The binder, a nanobody (VHH), covered a largely hydrophobic surface of methylated-DNA--[protein]-cysteine S-methyltransferase from an unclassified Ferrovum. This surface lay in the N-terminal part of the sequence shown, which may be one domain of the protein, and comprised one face of a helix, the loop after it and the neighbouring strands. All structures were models, so every effect on binding described here is a prediction, not a measurement.

Target sequence: MTNSIYFYITRLSPWGYMGVVCEGTTLLRIDVKSSLEELHLFLLSHYPLMEQSNILKTIADEVIHLIHNPTYVIHNAYRLEGTVFQQKVWHAILTIPVGSVKTYQVIAQEIRHTRAVRAVGTACGANPLPFIVPCHRVVGSSGKLGGFGLGIEFKRELLAKEGITYFL

Starting nanobody: QVQLVESGGGLVQPGGSLRLSCAASGFTIRDYIMYWVRQAPGKGPEWLSHMSGSGDDKKYTDSVKGRFTISRDNAKNTLYLQMNSLKPDDTAVYYCVALRISLDGPQYWGQGTQVTVSS

Co-folded model of the target and the binder:
């Protein structure tokens, strides 16, 4: 058992800066902000006792590799922390293969909460591990791309890397 | 070379006030998120408050909100914590921490100052 929370921040061109947060070396959060100060403050708001550690550089490099190579399977351990409902949503999203999308409604049906489509969208936005939990693969109905916590242009680019360009 | 030095601690009765200072040397606090952490005997460290580099964004933990005020004076290179309505539960060593707003973001800790609240 460890109570130590570590973070590491690196540049992620052209979108800004990426931060990773770990308990020990287990990934808990990934975030991207265009401002370095905004990213620091955002991570502190979730983990106020976090400490900078360069040991996490290798973990951040693996996440960057995944961002550029969506068929890559992350090797670093991670842990999803959230409500029972959030866990159901995120685990359903994990089953969406590269090159495929699902709608928020389909996700709601799959977790047997068919009427909770708005709540599924909220859970997608609360995803602590984007890229690993591929919430960019969840889209709106009627050809709409839907939102993305890291920005809609980033979502479009992630999908394009997977051969999904009809939302352009 | 790089140093944070806390001062202003001491013994105070419940309901009293103290003002902690944290003087920085070897770097300019303007580019740093500054924050206060305390550690009570036999307990882990507790984050209390932080302040952005601009000074516009301040946050407090619930147990000190309304009683403590974080501030900085960049010209004097000093961080402050005004502590009012002190309680015995506020007894701890108080640490000043600086986190550089940069990619390689060094983090510096002071040596701490003791605050004791007892009748």
């Amino acid at each position: 058992m460890t109570n130590s929370i570590y973070f590491y921040i690196t540049r992620l061109s052209p979108w800004g800066y990426m931060g990773v947060v770990c308990e020990g070396t287990t990934l808990l959060r990934i975030d991207v902000k265009s401002s370095l100060e905004e990213l620091h403050l955002f991570l502190l708001s979730h983990y106020p006792l976090m400490e900078q550690s360069n040991i996490l550089k290798t973990i951040a490099d693996e996440v960057i590799h995944l961002i550029h190579n969506p068929t890559y399977v992350i090797h670093n351990a991670y842990r999803l922390e959230g409500t029972v409902f959030q866990q159901k949503v995120w685990h359903a999203i994990l089953t969406i293969p590269v090159g495929s999308v699902k709608t928020y409604q389909v996700i709601a049906q799959e977790i047997r909460h068919t009427r909770a489509v708005r709540a599924v969208g909220t859970a997608c936005g609360a995803n602590p591990l984007p890229f690993i939990v591929p919430c960019h693969r969840v889209v709106g109905s009627s050809g709409k791309l839907g939102g993305f916590g890291l920005g809609i242009e980033f979502k479009r680019e992630l999908l394009a890397k997977e051969g999904i360009t009809y939302f352009l | 070379q790089v140093q944070l030095v806390e001062s202003g601690g001491g013994l105070v009765q419940p309901g009293g006030s103290l003002r902690l200072s944290c003087a920085a040397s070897g770097f300019t606090i303007r580019d740093y998120i500054m924050y206060w952490v305390r550690q009570a005997p036999g307990k882990g460290p507790e984050w209390l408050s932080h302040m952005s580099g601009s000074g516009d964004d301040k946050k407090y933990t619930d147990s000190v909100k309304g009683r403590f005020t974080i501030s900085r004076d960049n010209a004097k290179n000093t961080l402050y914590l005004q502590m009012n309505s002190l309680k015995p539960d506020d007894t701890a060593v108080y640490y000043c921490v600086a986190l550089r707003i940069s990619l390689d973001g060094p983090q510096y800790w002071g040596q701490g100052t003791q605050v004791t609240v007892s009748s």

Residues are numbered sequentially along each chain, not by an antibody scheme. In the starting model, binder I33 (CDR1), S52 and G53 (CDR2), and L99 and I101 (CDR3) met the target helix around L36, E37, H40 and L41. Binder L103 lay on the strands, while W47 and Q107 reached the target loop at P48 and M50. Each round mutated the best design so far, called the parent, and was compared with it.

## Round 1: P106->R

With P106->R in CDR3, the modelled interaction got stronger, and the variant became the parent. Neither the proline nor the arginine made a lasting contact with the target, so the contacts did not explain the gain. Removing proline frees the backbone, and an indirect effect on the shape of CDR3 was one possibility.

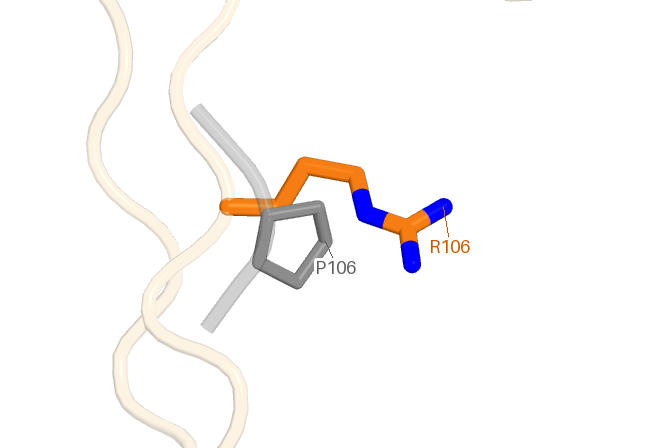
P106->R, with no target residue near enough to draw; in the close-ups, the old side chain is gray, the new one orange and target residues blue. Here and below, any dashes link polar atoms that lie close in one sampled model; the description keeps to bonds found in a majority of the models.

## Round 2: I33->T

The CDR1 mutation I33->T was predicted to be severely damaging and was discarded. Binder I33 had rested against target H40, L41 and L44, whereas the threonine variant could not be placed reliably on the target. Threonine keeps the branched shape but is shorter and carries a hydroxyl, which probably made it a poor cover for this hydrophobic face of the helix.

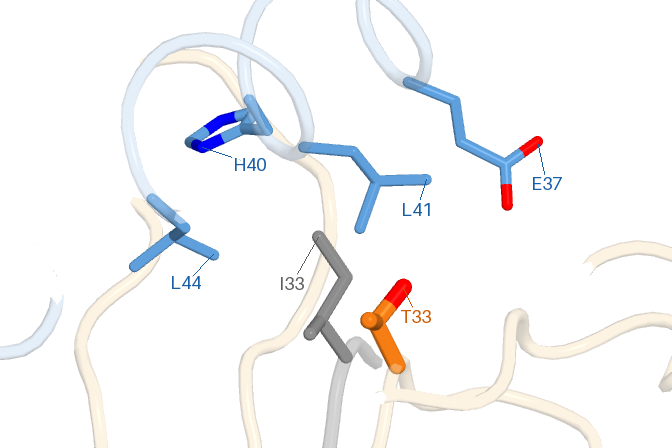
I33->T beside target E37, H40, L41 and L44.

## Round 3: G53->D

G53->D in CDR2 ranked far worse, leaving the parent in place. The backbone of binder G53 had formed a hydrogen bond with target E37, and with aspartate no dependable model of the complex emerged. The new side chain may have crowded this close approach, and its negative charge would also be unwelcome beside a glutamate.

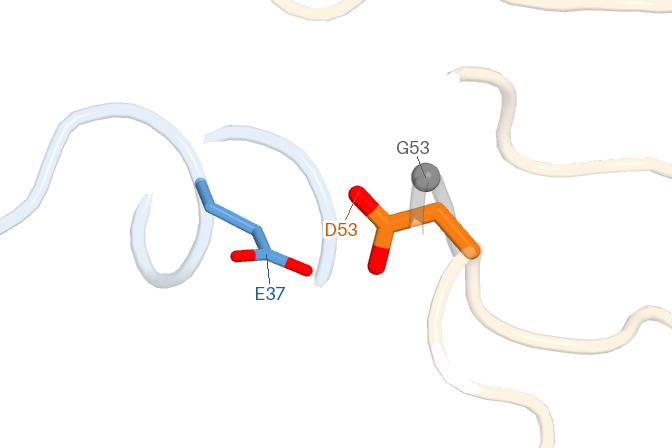
G53->D beside target E37.

## Round 4: I33->L and L103->V

A variant combining I33->L in CDR1 with L103->V in CDR3 underperformed badly in silico and was dropped. In the parent, binder I33 covered target H40, L41 and L44, and binder L103 lay across target I9, T10 and Y17. The variant's binding position was uncertain. Both mutations kept hydrophobic character but changed branching or reach, suggesting that shape mattered at one or both sites. Their effects could not be separated.

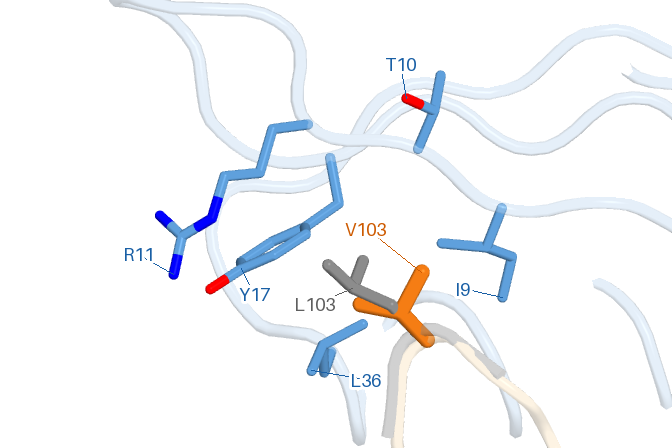
L103->V, one of the two mutations, with target I9, T10, R11, Y17 and L36.

## Round 5: D104->F

The CDR3 variant D104->F was expected to be a weaker binder and was not kept. Binder D104 had only grazed target Q52, and the phenylalanine found no consistent partner. The mutation probably traded a well-solvated charge for an exposed aromatic ring, with no new packing in return.

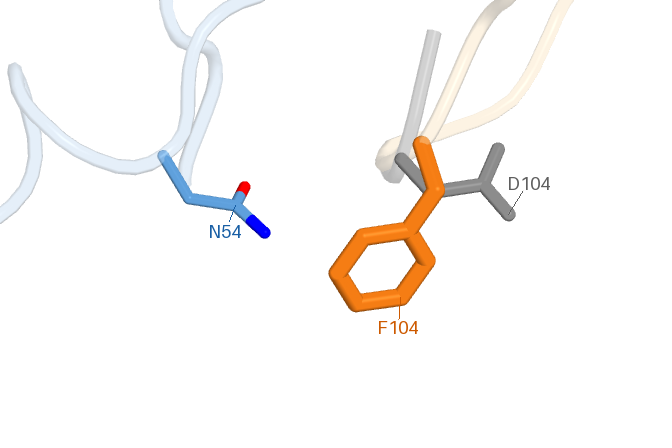
D104->F near target N54.

## Round 6: Y35->F and D57->K

Together, Y35->F in CDR1 and D57->K in CDR2 were predicted to be advantageous, and both were carried forward. Binder Y35 had lightly touched target P48, and F35 lightly touched both L44 and P48. Binder position 57 stayed in marginal contact with target L41. Losing the hydroxyl may have suited the nonpolar surroundings of position 35, and the charge reversal may have suited a helix bearing target E37 and E38. Neither mutation was tested alone, so the gain belonged to the pair.

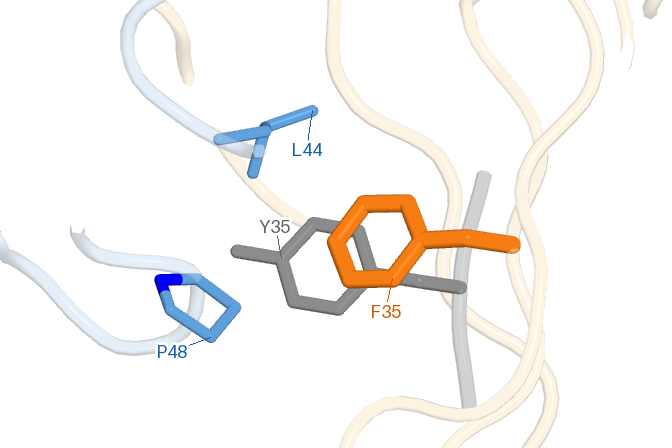
Y35->F, one of the two mutations, with target L44 and P48.

## Round 7: S52->P

S52->P in CDR2 weakened the modelled interaction, so the serine was retained. Binder S52 had sat against target L41, but the proline only brushed target E37. Binder S54 gained a hydrogen bond to E37, while binder I33 lost the packing it had by then acquired against that residue. Proline appeared to shift how the loops met the helix, and the new hydrogen bond evidently did not compensate.

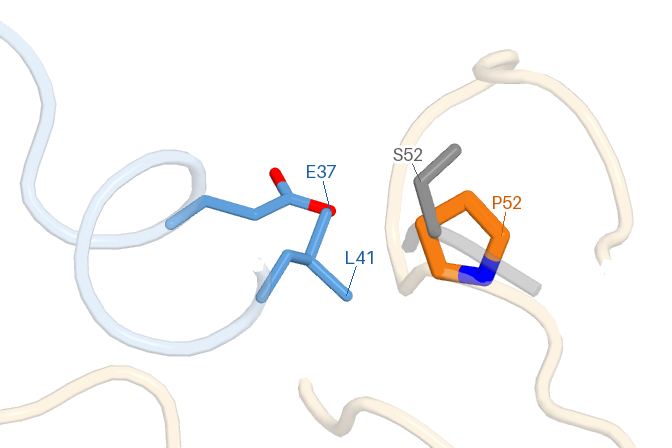
S52->P with target E37 and L41.

## Round 8: K57->R

The CDR2 mutation K57->R was predicted to be tolerated, ranking about level with the parent, which was kept. The lysine had skimmed target L41, and the arginine skimmed both E38 and L41, while binder I33 lost its contact with target E37. The two positive side chains seemed interchangeable at this edge of the interface.

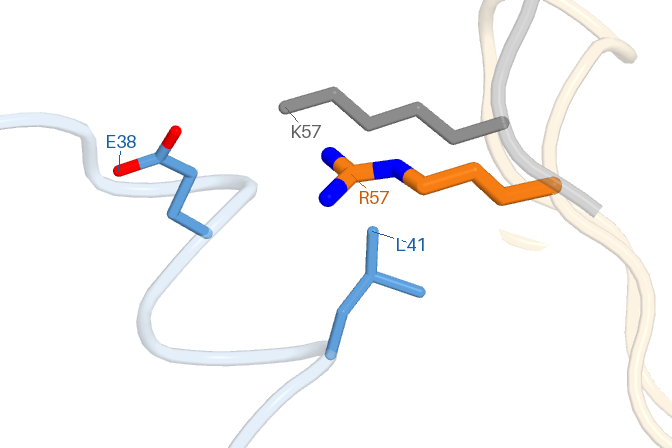
K57->R with target E38 and L41.

## Round 9: L103->F

L103->F in CDR3 left the modelled interaction essentially unchanged and was not adopted. Like the leucine, the phenylalanine lay on target I9, T10 and Y17, and it also reached target L36. This patch apparently had room for a larger hydrophobic group, although the added contact brought no predicted benefit.

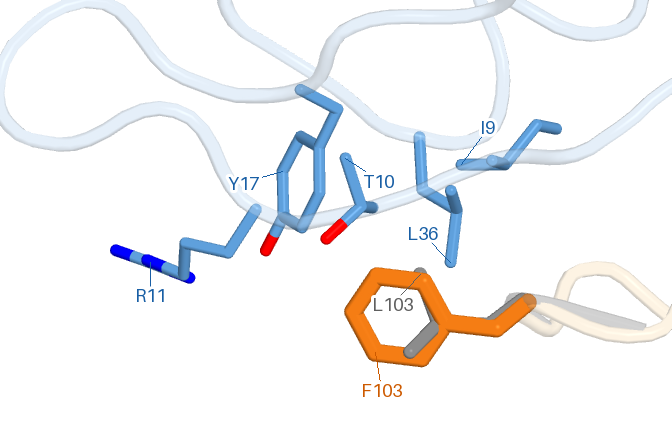
L103->F with target I9, T10, R11, Y17 and L36.

## Round 10: L99->I

The variant with L99->I in CDR3 ranked worse and was set aside. In the parent, binder L99 nestled against target H40 and L44, whereas isoleucine kept only L44. The two side chains are isomers, so the loss pointed to geometry: branching nearer the backbone probably left isoleucine unable to cover the histidine as well.

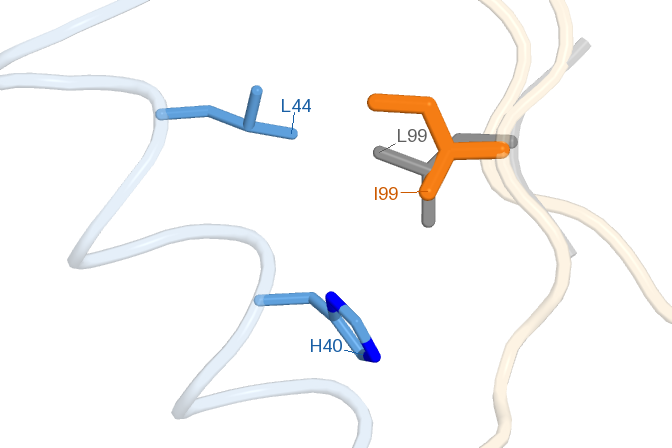
L99->I with target H40 and L44.

## Round 11: S52->G

S52->G in CDR2 underperformed the parent in silico and was rejected. The serine's packing against target L41 gave way to faint contacts with E37 and L41. Removing the side chain probably left a small gap and made the loop more flexible. As with proline, a weaker prediction accompanied a looser contact with L41.

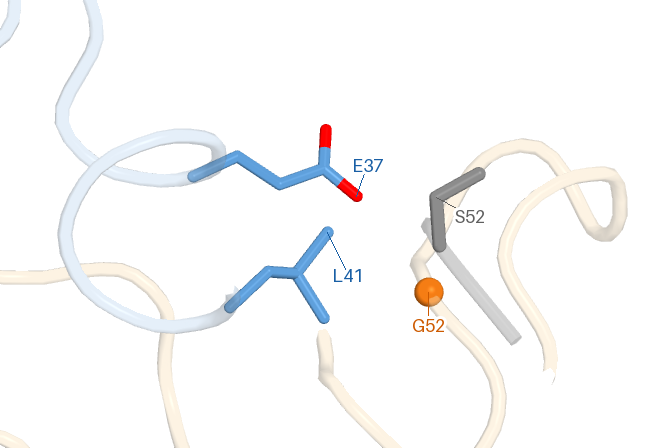
S52->G with target E37 and L41.

## Round 12: I33->W and G53->K

Pairing I33->W in CDR1 with G53->K in CDR2 gave a design expected to be a much weaker binder, and the parent stood. Binder I33 had spanned target E37, H40, L41 and L44, and the G53 backbone had bonded to E37. No trustworthy arrangement was obtained for the variant. Both mutations added bulk where the binder already lay close to the helix, so either could have been responsible. Lysine's favorable charge for E37 did not rescue the pair.

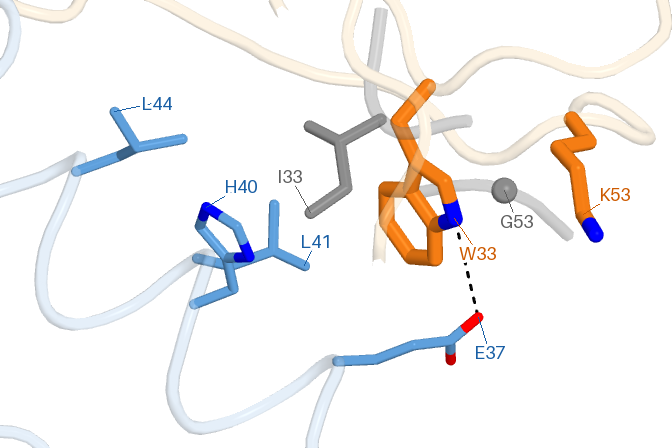
I33->W and G53->K with target E37, H40, L41 and L44.

## Round 13: I101->F

I101->F in CDR3 was predicted to be damaging and was not carried forward. Binder I101 had fitted against target L36 and E37. The phenylalanine kept E37 but exchanged L36 for H40. The flat ring seemed to suit this spot less well than a compact aliphatic side chain able to meet the target leucine.

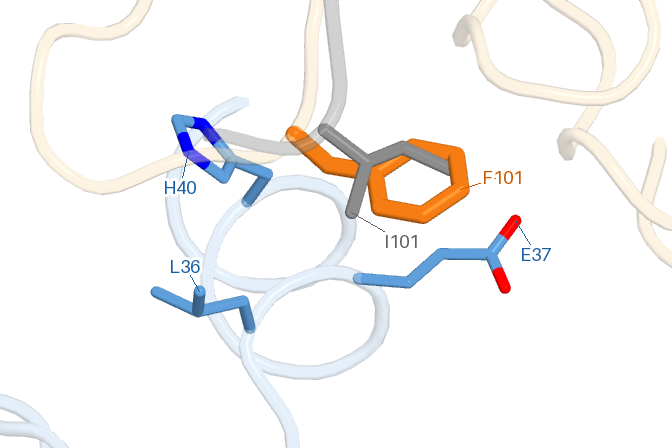
I101->F with target L36, E37 and H40.

## Round 14: R100->H and L103->F

When R100->H and L103->F were combined in CDR3, the design ranked far worse and was abandoned. Binder R100 had made only glancing contact with target H40, and L103 had covered target I9, T10 and Y17. The variant could not be positioned with any certainty. Because L103->F alone had been tolerated in the same parent, the loss implicated R100->H or the combination. The arginine's slight contact did not explain so large an effect, though its charge or a role in shaping CDR3 might.

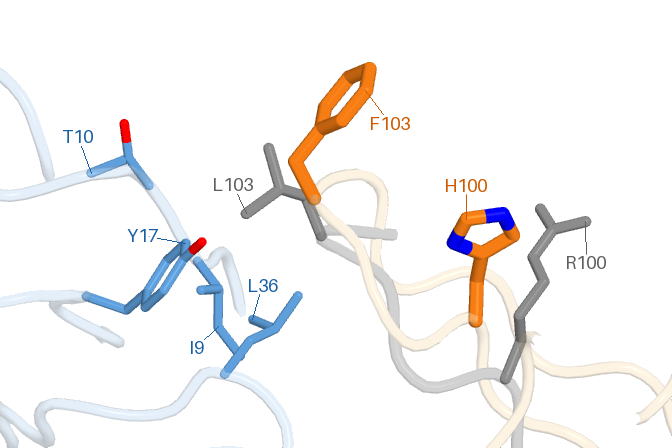
R100->H and L103->F with target I9, T10, Y17 and L36.

## Round 15: S52->W

The modelled interaction became much weaker with S52->W in CDR2, and the serine again stayed. Tryptophan still lay against target L41, but binder I33 lost its packing on target E37 and binder I101 gained contact with target H40. The large ring may have displaced the binder along the helix. Contact with L41 was thus not sufficient, and the proline, glycine and tryptophan results together suggested a site closely matched to serine's size and backbone behavior.

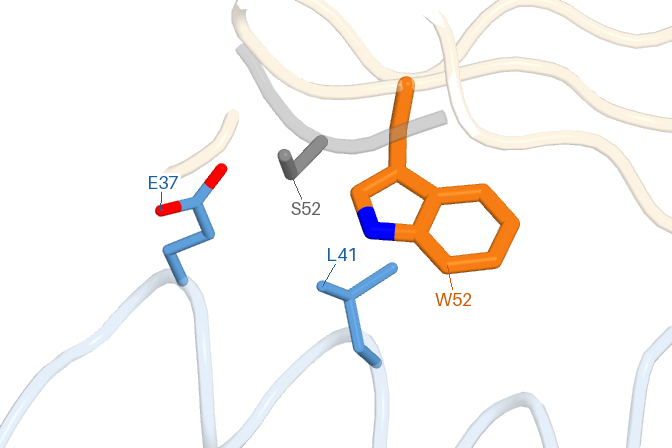
S52->W with target E37 and L41.

## Round 16: Q107->R

Q107->R in CDR3 outperformed the parent in silico and was adopted. Binder Q107 had hydrogen-bonded to the backbone of target M50 in the starting model, but in the current parent it was only loosely in touch. Arginine formed a hydrogen bond to that backbone. Its longer side chain, rich in hydrogen-bond donors, probably reached the target loop more readily.

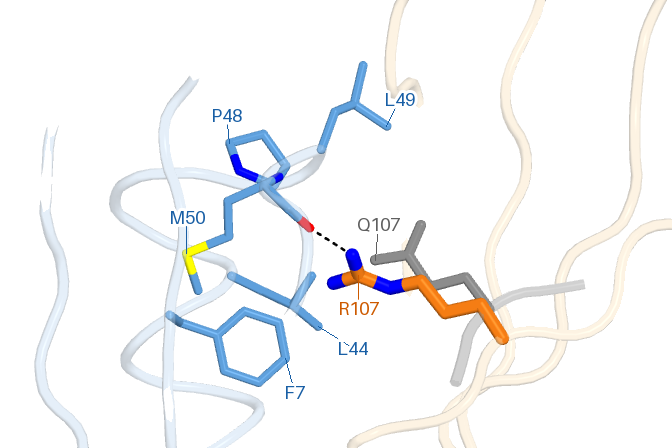
Q107->R with target F7, L44, P48, L49 and M50.

## The resulting design

The best design came from round 16 and carried Y35->F, D57->K, P106->R and Q107->R. It ranked far better than the starting nanobody, and its interface was predicted with confidence.

Final nanobody: QVQLVESGGGLVQPGGSLRLSCAASGFTIRDYIMFWVRQAPGKGPEWLSHMSGSGDKKKYTDSVKGRFTISRDNAKNTLYLQMNSLKPDDTAVYYCVALRISLDGRRYWGQGTQVTVSS

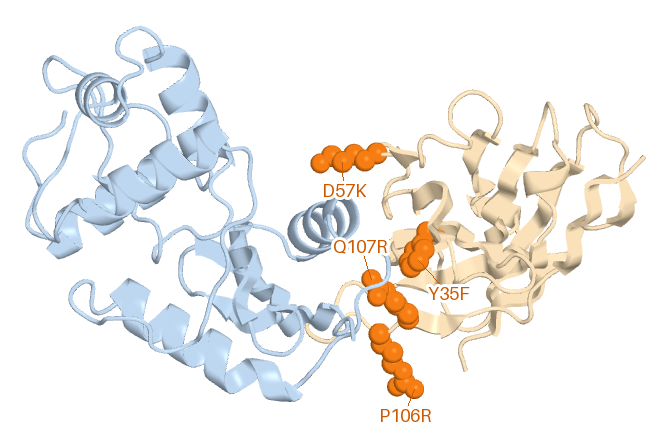
The whole final complex, with the target pale blue, the binder pale orange and the side chains that differ from the start as orange spheres.

## What the predictions favored

On the target helix, the predictions favored closely fitted aliphatic side chains: binder I33 against target E37, H40, L41 and L44, binder L99 against H40 and L44, and binder I101 against L36 and E37. They also favored the small serine at binder position 52 beside target L41, and glycine at 53 with its backbone bonded to target E37. Binder H50 added packing against target L44, and the backbone of binder S102 bonded to target H40.

On the strands, target I9, T10 and Y17 accepted either leucine or phenylalanine at binder position 103. At the target loop, framework W47 covered P48 and L49, framework P45 met L49, and arginine was preferred at binder position 107 for reaching the M50 backbone. The gains came from the periphery, which also favored arginine at binder position 106 and phenylalanine at 35 paired with lysine or arginine at 57.

The predictions argued against a smaller polar residue at binder position 33, an acidic one at 53, altered branching at 99, phenylalanine at 101 or 104, and proline, glycine or tryptophan at 52. Replacing binder R100 also appeared risky, although it was tested only in combination.